Antibody variants against an Hsp90 ATPase activator homologue

The target is the Activator of Hsp90 ATPase homologue 1/2-like C-terminal domain-containing protein from Bacteroidota.

Target sequence: MALQALYYSIHIQAAPEEVHRIMLDREHYRDWTQPFSPTSDVRGDWSEGAEIYFISRDEQGKEMGMISVIDKNIPGEVIAIRHIGIFGDGTEQYSGEQVDGWKHAYEIYRFKPADGGTLLTCSMEISEPEHGQMFNSLWPQALNRLKNICEQQADHGKE

Starting antibody Fv, numbered sequentially along each chain: VH: QVQLVQSGAEVKKPGASVKVSCKASGYTFLDYYMNWVRQATGQGLEWMGWIMIVIDITGYAQKFQGRVTMTRNTSISTAYMELSSLRSEDTAVYYCARRELSSGKGALKYWGQGTTVTVSS VL: QSVLTQPPSVSAAPGQKVTISCSGSSSNIGSIYVSWYQQLPGTAPKLLIYDNNKRPSGIPDRFSGSKSGTSATLGITGLQTGDEADYYCGTLDSNGRRSYVFGGGTKLTVL

Backbone model:
């Protein structure tokens, strides 16, 4: 029952700054994150210190999701997201049994130049083992979508 | 084998600063947090803060905020703790300890041997 | 005042059982896994229990841990004179960007 921090990586044939830009663009974010939720969306600001909302919708169409702070955002190098709460049903929750176990856990994306493109690494701190099993299925799918978007943008620009 | 090897004992005067080093080996240094813990003679363990090695983010105990600085040099797998404006109450053994990420989330499994810092006039 | 409360001392005879308690709050023990540390005289602390009740490799099964609500318990059976040490509970606390907190420590004397 011992799990390490979760790590996912992918090589993308696009420059680190371009991968970073596409990842954070709202239209593309909604696309590449679809494996997590068909209604995945983002609201807020990616600048350092900003609060940001990662959104999905329940079966009644009501918004719910995660409240986070951007602790670091260096284009083409790193994004560090610190999860601090949840929201749903018109309320925000920053403490209690649903939050305290994982509050201030980090989700980190690192961008390294590699083979004329980017080695992108995602790392996640988790509090519950069953979340690891879900993420092992979903994260590779999402990163493949991001890869395809980035590489299609590069091909289109050369035409 | 995971090892944390700390710098040697220090004797300081009040008002000075001390910088303790912790050299890590036997694991991927970037993948873990380093914590610093101190213990005055006959007293309990007192947590001082953590540093996330990979991206150089820190979290300090409120008691030390403004006096402590935790840094690292990833090229030599070494973490540092610097405590400024020293007082006699800062006389203690200072430990580095690796924070576990998945197993025992937040547990401190590997400890350095300790560095004795004595603050006397 | 200690965030995690432990009795200052406990004692028992060789071969007996002892328990050491650790009381916390919803922001730490109530929500986050507890660890226990053994500190023999003149040495660095050693991780004894993690994830509330799990033992690292090399720790005998006579050491056990449990958690209920905002309290945790270390159990030691078959006491040996070599178990004479200070014992600390520890956990993360959500109130300080996952700062770490220790109990005040319990001195175990084996009589």
């Amino acid at each position: 029952m011992a799990l390490q921090a979760l790590y996912y990586s992918i090589h993308i044939q696009a420059a680190p700054e371009e991968v970073h830009r596409i990842m954070l663009d709202r239209e593309h974010y909604r696309d590449w994150t679809q494996p997590f939720s068909p209604t995945s969306d983002v609201r807020g600001d990616w600048s350092e210190g900003a609060e940001i909302y990662f959104i999905s919708r329940d079966e009644q169409g009501k918004e719910m999701g995660m409240i986070s702070v951007i602790d670091k955002n260096i284009p083409g190098e790193v994004i560090a997201i610190r999860h601090i709460g949840i929201f749903g049903d018109g309320t925000e929750q920053y403490s209690g049994e649903q939050v305290d176990g994982w509050k201030h856990a980090y989700e980190i994306y690192r961008f390294k130049p590699a083979d004329g493109g980017t080695l992108l690494t995602c790392s996640m701190e988790i509090s519950e083992p069953e979340h690891g099993q879900m993420f092992n299925s979903l994260w590779p799918q999402a990163l493949n979508r991001l890869k395809n978007i980035c590489e299609q943008q590069a091909d289109h620009g050369k035409e | 084998q995971v090892q944390l090897v700390q710098s040697g004992a220090e004797v300081k005067k009040p008002g000075a600063s001390v910088k303790v080093s912790c050299k890590a080996s036997g694991y991927t240094f970037l993948d873990y947090y380093m914590n610093w813990v101190r213990q005055a003679t006959g007293q309990g363990l007192e947590w001082m803060g953590w540093i996330m090695i990979v991206i150089d983010i820190t979290g300090y105990a409120q008691k030390f905020q403004g006096r402590v600085t935790m840094t690292r040099n990833t090229s030599i797998s070494t973490a540092y703790m610097e405590l400024s404006s020293l007082r006699s109450e800062d006389t203690a053994v200072y430990y580095c300890a690796r924070r576990e990420l998945s197993s025992g989330k937040g547990a401190l499994k590997y400890w350095g041997q300790g560095t004795t810092v004595t603050v006397s006039s | 005042q200690s965030v995690l409360t432990q009795p200052p001392s406990v004692s028992a005879a060789p071969g007996q059982k002892v328990t050491i308690s650790c009381s916390g709050s919803s922001s730490n023990i109530g929500s986050i896994y507890v660890s226990w540390y053994q500190q023999l005289p003149g040495t660095a602390p050693k991780l004894l229990i993690y994830d509330n009740n799990k033992r690292p490799s090399g720790i005998p099964d006579r050491f056990s841990g449990s958690k209920s609500g905002t309290s945790a318990t270390l159990g030691i059976t078959g006491l040996q004179t070599g178990d004479e040490a200070d014992y600390y509970c520890g956990t993360l606390d959500s109130n300080g960007r996952r700062s770490y907190v220790f109990g005040g420590g319990t001195k175990l004397t084996v009589l």

All structures and binding effects described here are computed predictions, and none has been measured.

Round 1. In the heavy-chain I57->V variant, predicted binding is weaker than in the starting design, which serves as the reference. I57, in CDR-H2, rests against target Y106, and with valine the model finds no reliable bound arrangement. Valine keeps the branching but has one carbon fewer, which suggests that this hydrophobic contact needs the reach of isoleucine. The edit is dropped.

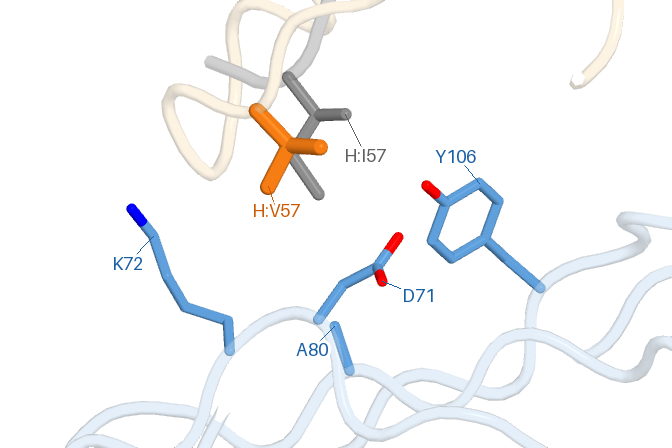
Heavy-chain I57->V near target D71, K72, A80 and Y106, with the old side chain gray, the new one orange and target residues blue. Here and below, any dashes link polar atoms that lie close in one sampled model; the description keeps to bonds found in a majority of the models.

Round 2. Predicted binding by the light-chain S94->D variant trails that of the reference. The CDR-L3 serine hydrogen-bonds to target D100 and lies against both D100 and K103, whereas the variant cannot be placed with confidence. Aspartate probably replaces a hydrogen-bond donor with a charge that D100 repels. Serine stays.

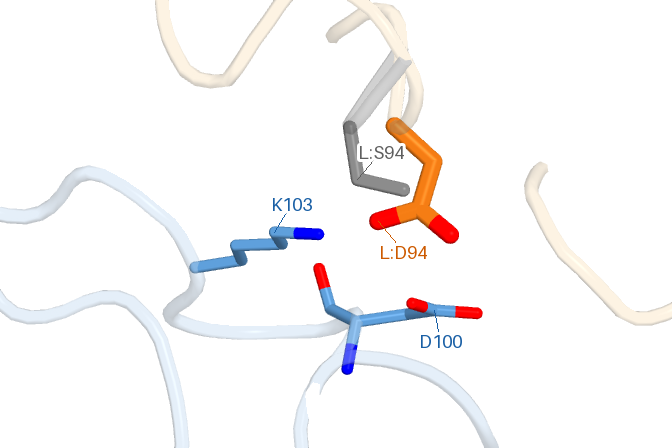
Light-chain S94->D, laid onto the reference pose, with target D100 and K103.

Round 3. Incorporating light-chain S26->D and S94->K is expected to reduce affinity. S26, in CDR-L1, only grazes target D100, while S94 hydrogen-bonds to it. The variant yields no dependable complex. Although lysine complements D100 in charge, it may be too long for this site, or the new aspartate may be at fault. Neither edit is kept.

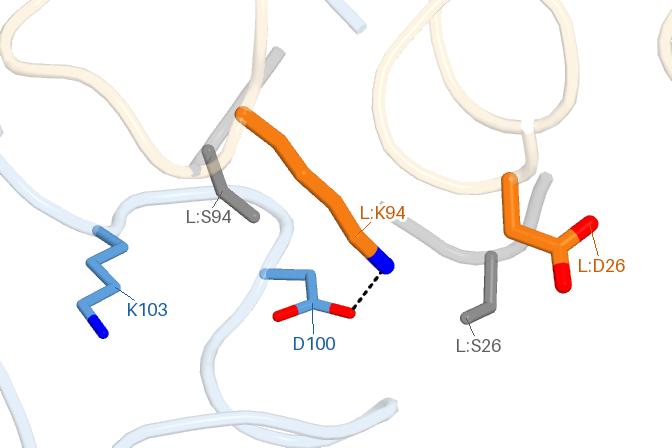
Light-chain S94->K and S26->D with target D100 and K103.

Round 4. Heavy-chain M52->T is a probable impairment to modelled binding. The CDR-H2 methionine lies across target Y106 and I108, both on a strand, and with threonine the docking becomes uncertain. A short, partly polar side chain probably cannot cover this hydrophobic patch as flexible methionine does. M52 is retained.

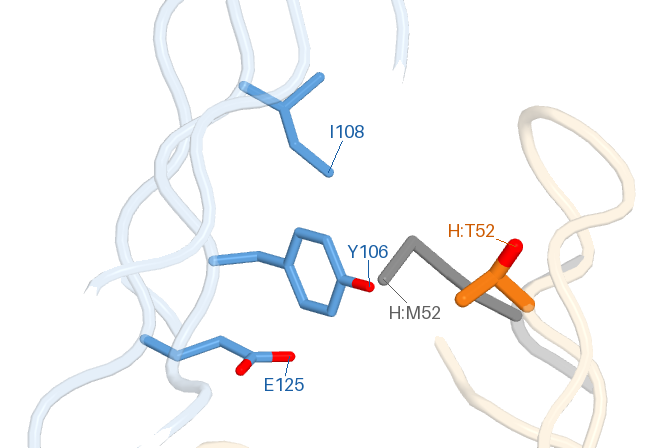
Heavy-chain M52->T, superimposed on the reference pose, with target Y106, I108 and E125.

Round 5. In the light-chain R97->K variant, the predicted hold on the target is stronger than in the reference. The CDR-L3 arginine forms a salt bridge with target D71 and presses against target H104 and the like-charged R82. Lysine keeps the bridge and the R82 contact but leaves H104. Its smaller charged group may be easier to accommodate beside R82. This variant becomes the reference.

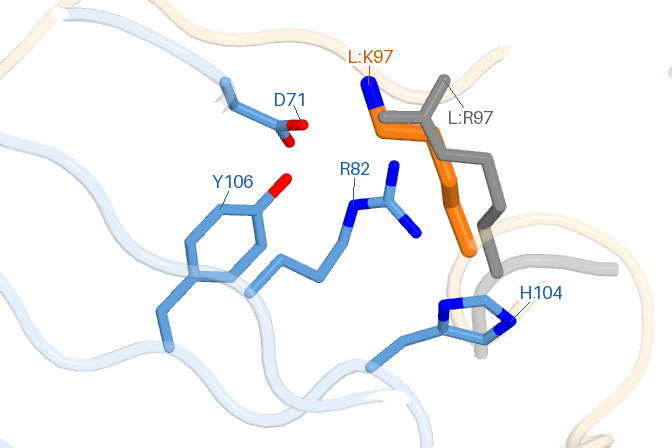
Light-chain R97->K with target D71, R82, H104 and Y106.

Round 6. Computed binding by the heavy-chain R99->K variant falls far behind that of the reference. R99, in CDR-H3, has no persistent contact with the target, yet the lysine variant lacks a credible bound structure. The contacts do not explain this, though arginine may help shape the loop. The edit is discarded.

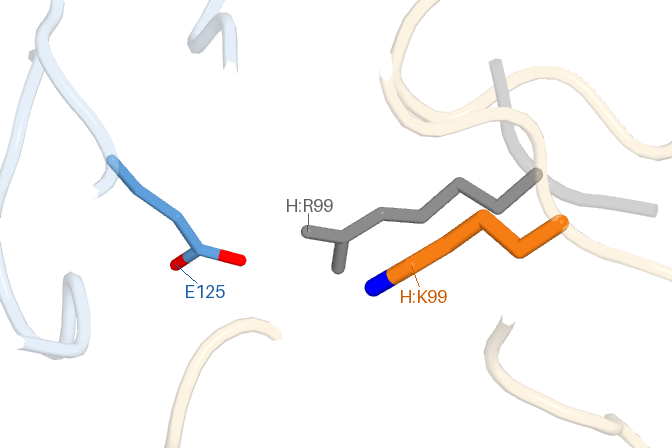
Heavy-chain R99->K with target E125.

Round 7. Incorporating heavy-chain I57->W and light-chain Y33->V is predicted to reduce affinity sharply. In the reference, heavy-chain I57 meets target K72 and Y106, and light-chain Y33, in CDR-L1, covers target M1 and A2. The variant has no well-defined placement. Tryptophan may crowd one site while valine underfills the other, but their effects cannot be separated. Both edits are dropped.

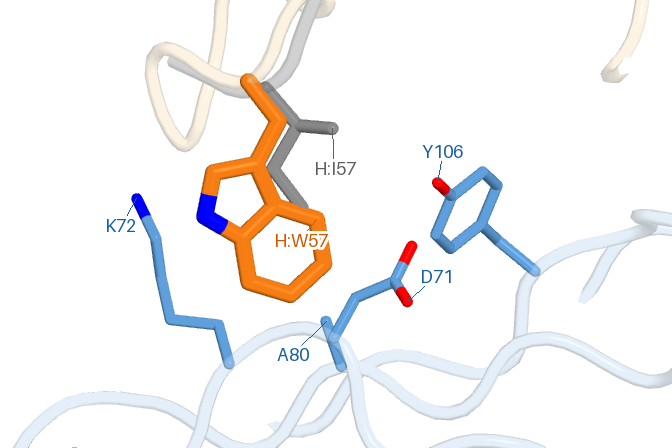
Heavy-chain I57->W, laid onto the reference pose, with target D71, K72, A80 and Y106.

Round 8. Heavy-chain V54->D with heavy-chain K109->D is a probable improvement in computed binding. In CDR-H2, V54 merely leans on target R110, whereas aspartate forms a salt bridge with it. Position 109, in CDR-H3, makes no lasting target contact before or after. Elsewhere, heavy-chain Y33 loses its hydrogen bond to target E125. The new charge pair is a plausible source of the gain, although this round does not isolate it. Both edits enter the reference.

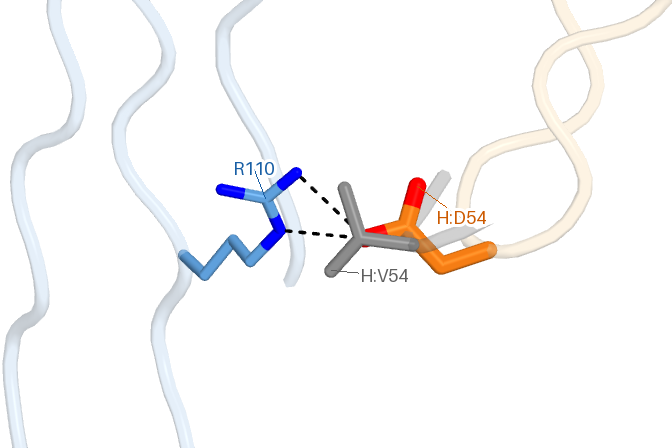
Heavy-chain V54->D with target R110.

Round 9. In the variant with light-chain Y33->L and K97->E, modelled binding is weaker than in the reference. Leucine still touches target A2 but loses the tyrosine's packing and backbone hydrogen bond with target M1. Glutamate gives up the salt bridge to target D71 for one to R82, and also meets target H104. The new bridge apparently does not repay the combined losses, and neither edit is kept.

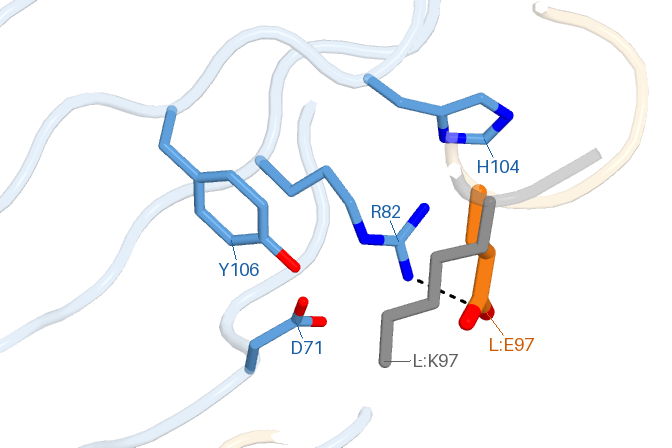
Light-chain K97->E with target D71, R82, H104 and Y106.

Round 10. Predicted binding by the variant with heavy-chain I55->W and light-chain R98->I trails that of the reference by a wide margin. I55, in CDR-H2, nestles against target V78 and I108, and its backbone hydrogen-bonds to target K72. R98, in CDR-L3, contacts target L3 and H104, hydrogen-bonds to the H104 backbone and pairs with target E125. No trustworthy complex emerges for the variant. The bulk of tryptophan, the loss of polar contacts, or both could be responsible. The reference stands.

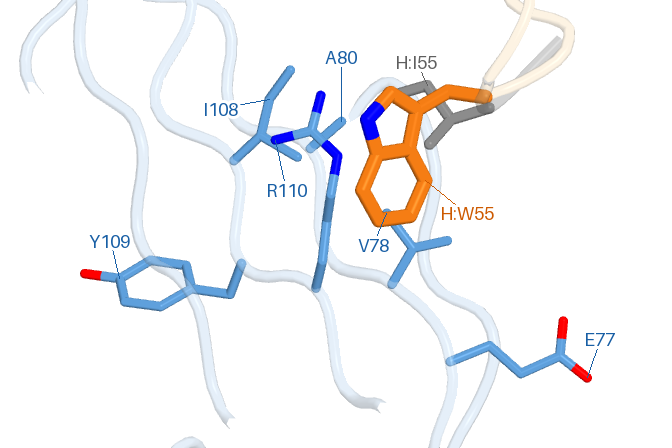
Heavy-chain I55->W, superimposed on the reference pose, with target E77, V78, A80, I108, Y109 and R110.

Round 11. Incorporating heavy-chain W50->R is expected to lower affinity. Either side chain at this CDR-H2 position only brushes target Y106, and the contact changes appear in the other chain. Light-chain S26 and S94 gain hydrogen bonds to target D100, but light-chain Y33 loses its backbone bond to target M1. Light-chain K97 leaves target D71 and R82 for H104. Tryptophan may therefore act indirectly, by supporting the neighbouring loops, and it is retained.

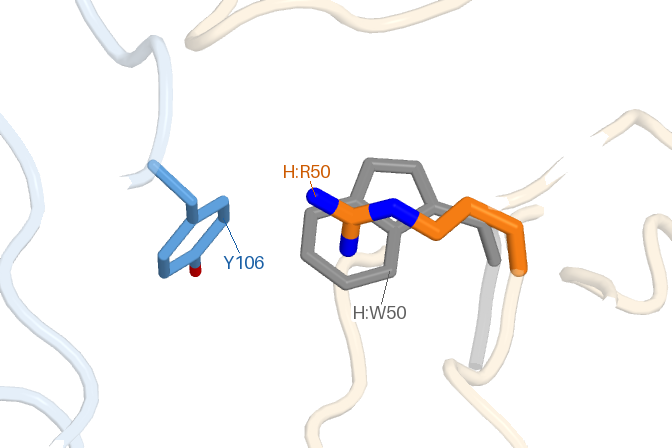
Heavy-chain W50->R with target Y106.

Round 12. Light-chain S31->R with Y33->N is a probable impairment to predicted binding, and a large one. Both original CDR-L1 residues make backbone hydrogen bonds with target M1, and neither replacement does. Arginine lies along target D100 and G101, while asparagine scarcely reaches target A2. Heavy-chain I55 also loses its bond to target K72, and light-chain S94 its packing against D100. A looser grip on the target's N-terminus may underlie the decline. Both edits are discarded.

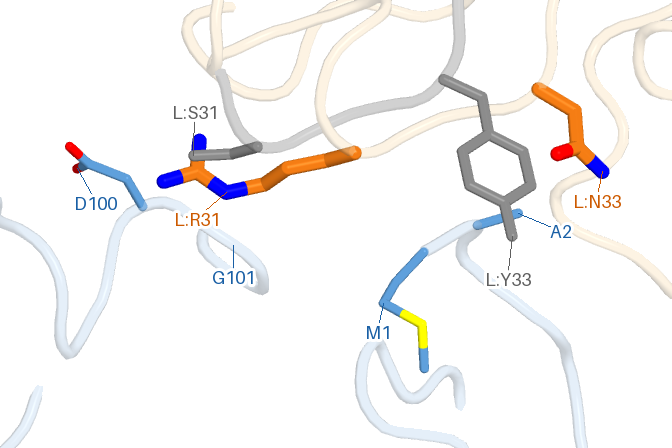
Light-chain S31->R and Y33->N with target M1, A2, D100 and G101.

Round 13. In the heavy-chain D54->Y variant, the computed association is far weaker than in the reference. Tyrosine lies against target I108 and R110 but cannot form the salt bridge, and the antibody shifts. Heavy-chain Y33 regains its hydrogen bond to target E125 and heavy-chain S103 meets target A105, while light-chain Y33 lets go of target M1 and A2. Together with round 8, this suggests that R110 is better matched by charge than by added surface. Aspartate stays.

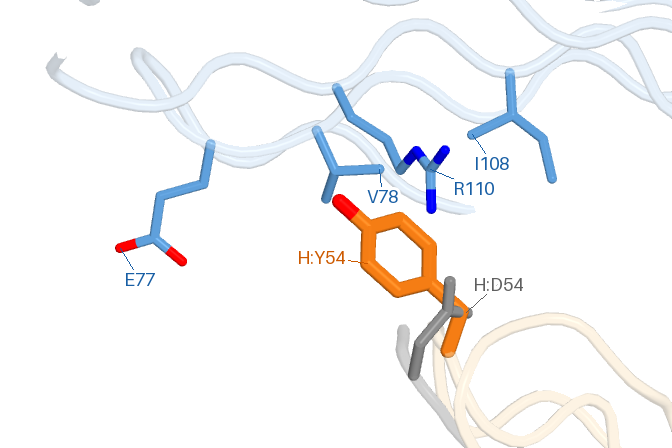
Heavy-chain D54->Y with target E77, V78, I108 and R110.

Round 14. Modelled binding by the variant with light-chain S27->K and G96->N lags far behind that of the reference. Position 27, in CDR-L1, loses its faint contact with target D100. In CDR-L3, asparagine settles against target H104, which glycine only skims. Heavy-chain G104 and light-chain K97 gain hydrogen bonds to the target backbone at L3 and M1, respectively, but light-chain Y33 releases M1 and heavy-chain I55 loses its bond to target K72. The loop may need the flexibility of glycine, though the paired edits leave this open. Neither is kept.

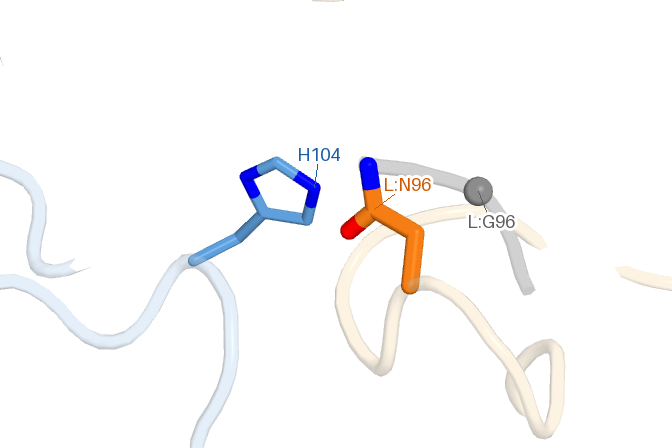
Light-chain G96->N with target H104, the reference antibody laid onto the new pose.

Round 15. Incorporating heavy-chain S102->E and light-chain S27->T is predicted to leave affinity about the same. S102, in CDR-H3, shares a backbone hydrogen bond with target A5 and rests on target Y7, while glutamate only grazes A5. Threonine, like the serine it replaces, makes slight contact with target D100. Light-chain Y33 also loses its hold on target M1. The contacts do not explain why these losses cost so little. The reference is unchanged.

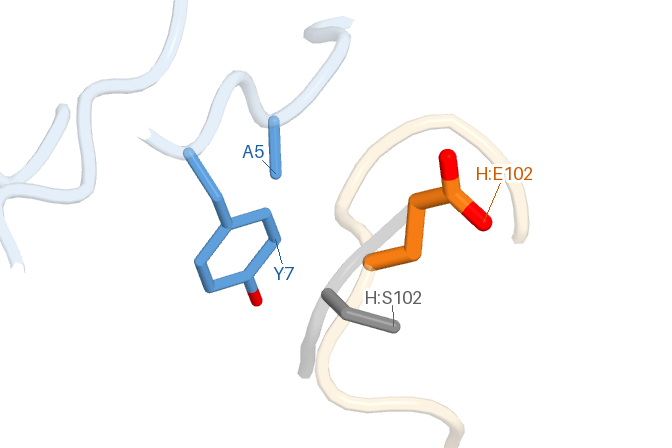
Heavy-chain S102->E with target A5 and Y7.

Round 16. Light-chain R98->N is a probable wash for predicted binding. Asparagine preserves the packing against target H104 and the hydrogen bond to its backbone, but gives up target L3 and the salt bridge to E125. Meanwhile heavy-chain K105 picks up L3, and light-chain S94 meets target K103. The bridge thus seems dispensable when the H104 contacts survive and other residues compensate. Arginine remains in the reference.

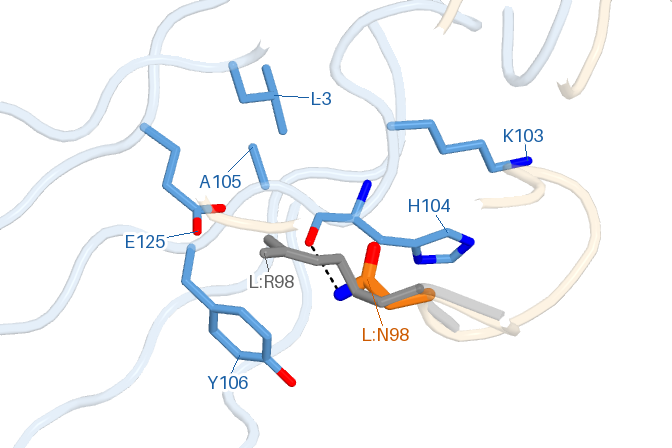
Light-chain R98->N with target L3, K103, H104, A105, Y106 and E125.

Round 17. In the variant with light-chain S31->H and I32->F, predicted binding is stronger than in the reference. Both CDR-L1 positions lose their backbone hydrogen bonds with target M1. Histidine extends the serine's contact with target D100 to G101, and phenylalanine lightly touches target M1, L3, D100 and G101. The rings may fill space between the target's N-terminus and its D100 loop. Arginine at position 31 makes similar contacts in round 12, so those alone do not ensure a gain, and neither edit can be credited separately. Both are carried forward.

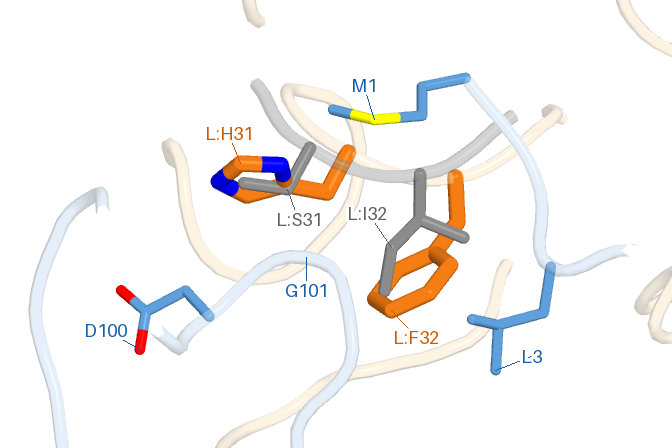
Light-chain S31->H and I32->F with target M1, L3, D100 and G101.

The round 17 variant is the best design of the series, with a confidently modelled interface and predicted binding far better than at the start. It carries heavy-chain V54->D and K109->D, and light-chain S31->H, I32->F and R97->K.

Final sequence: VH: QVQLVQSGAEVKKPGASVKVSCKASGYTFLDYYMNWVRQATGQGLEWMGWIMIDIDITGYAQKFQGRVTMTRNTSISTAYMELSSLRSEDTAVYYCARRELSSGKGALDYWGQGTTVTVSS VL: QSVLTQPPSVSAAPGQKVTISCSGSSSNIGHFYVSWYQQLPGTAPKLLIYDNNKRPSGIPDRFSGSKSGTSATLGITGLQTGDEADYYCGTLDSNGKRSYVFGGGTKLTVL

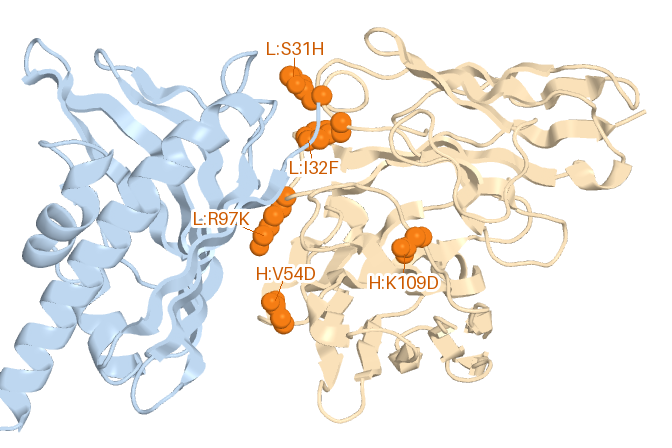
The whole final complex, with the target pale blue, the antibody pale orange and the side chains that differ from the start as orange spheres.

The predictions favor a binder that covers the target's strand residues V78, Y106 and I108 with closely fitted hydrophobic side chains, here heavy-chain W50, M52, I55 and I57. Beside this patch they favor matched charges: aspartate at heavy-chain 54 for target R110, and lysine over arginine at light-chain 97 for target D71.

Along the target's N-terminus and D100 loop, the preferred arrangement is light-chain H31 and F32 as a pair, with aromatic Y33 and small, neutral S94. Light-chain 98 accepts arginine or asparagine, both of which hydrogen-bond to the backbone of target H104.

The predictions argue against shortening heavy-chain 52 or 57, placing tyrosine at heavy-chain 54, or charging heavy-chain 50 or light-chain 94. Heavy-chain R99 is best preserved despite having no steady target contact. Tryptophan at heavy-chain 55 or 57 and replacement of light-chain Y33 or G96 also appear unfavorable, although that evidence comes only from paired edits.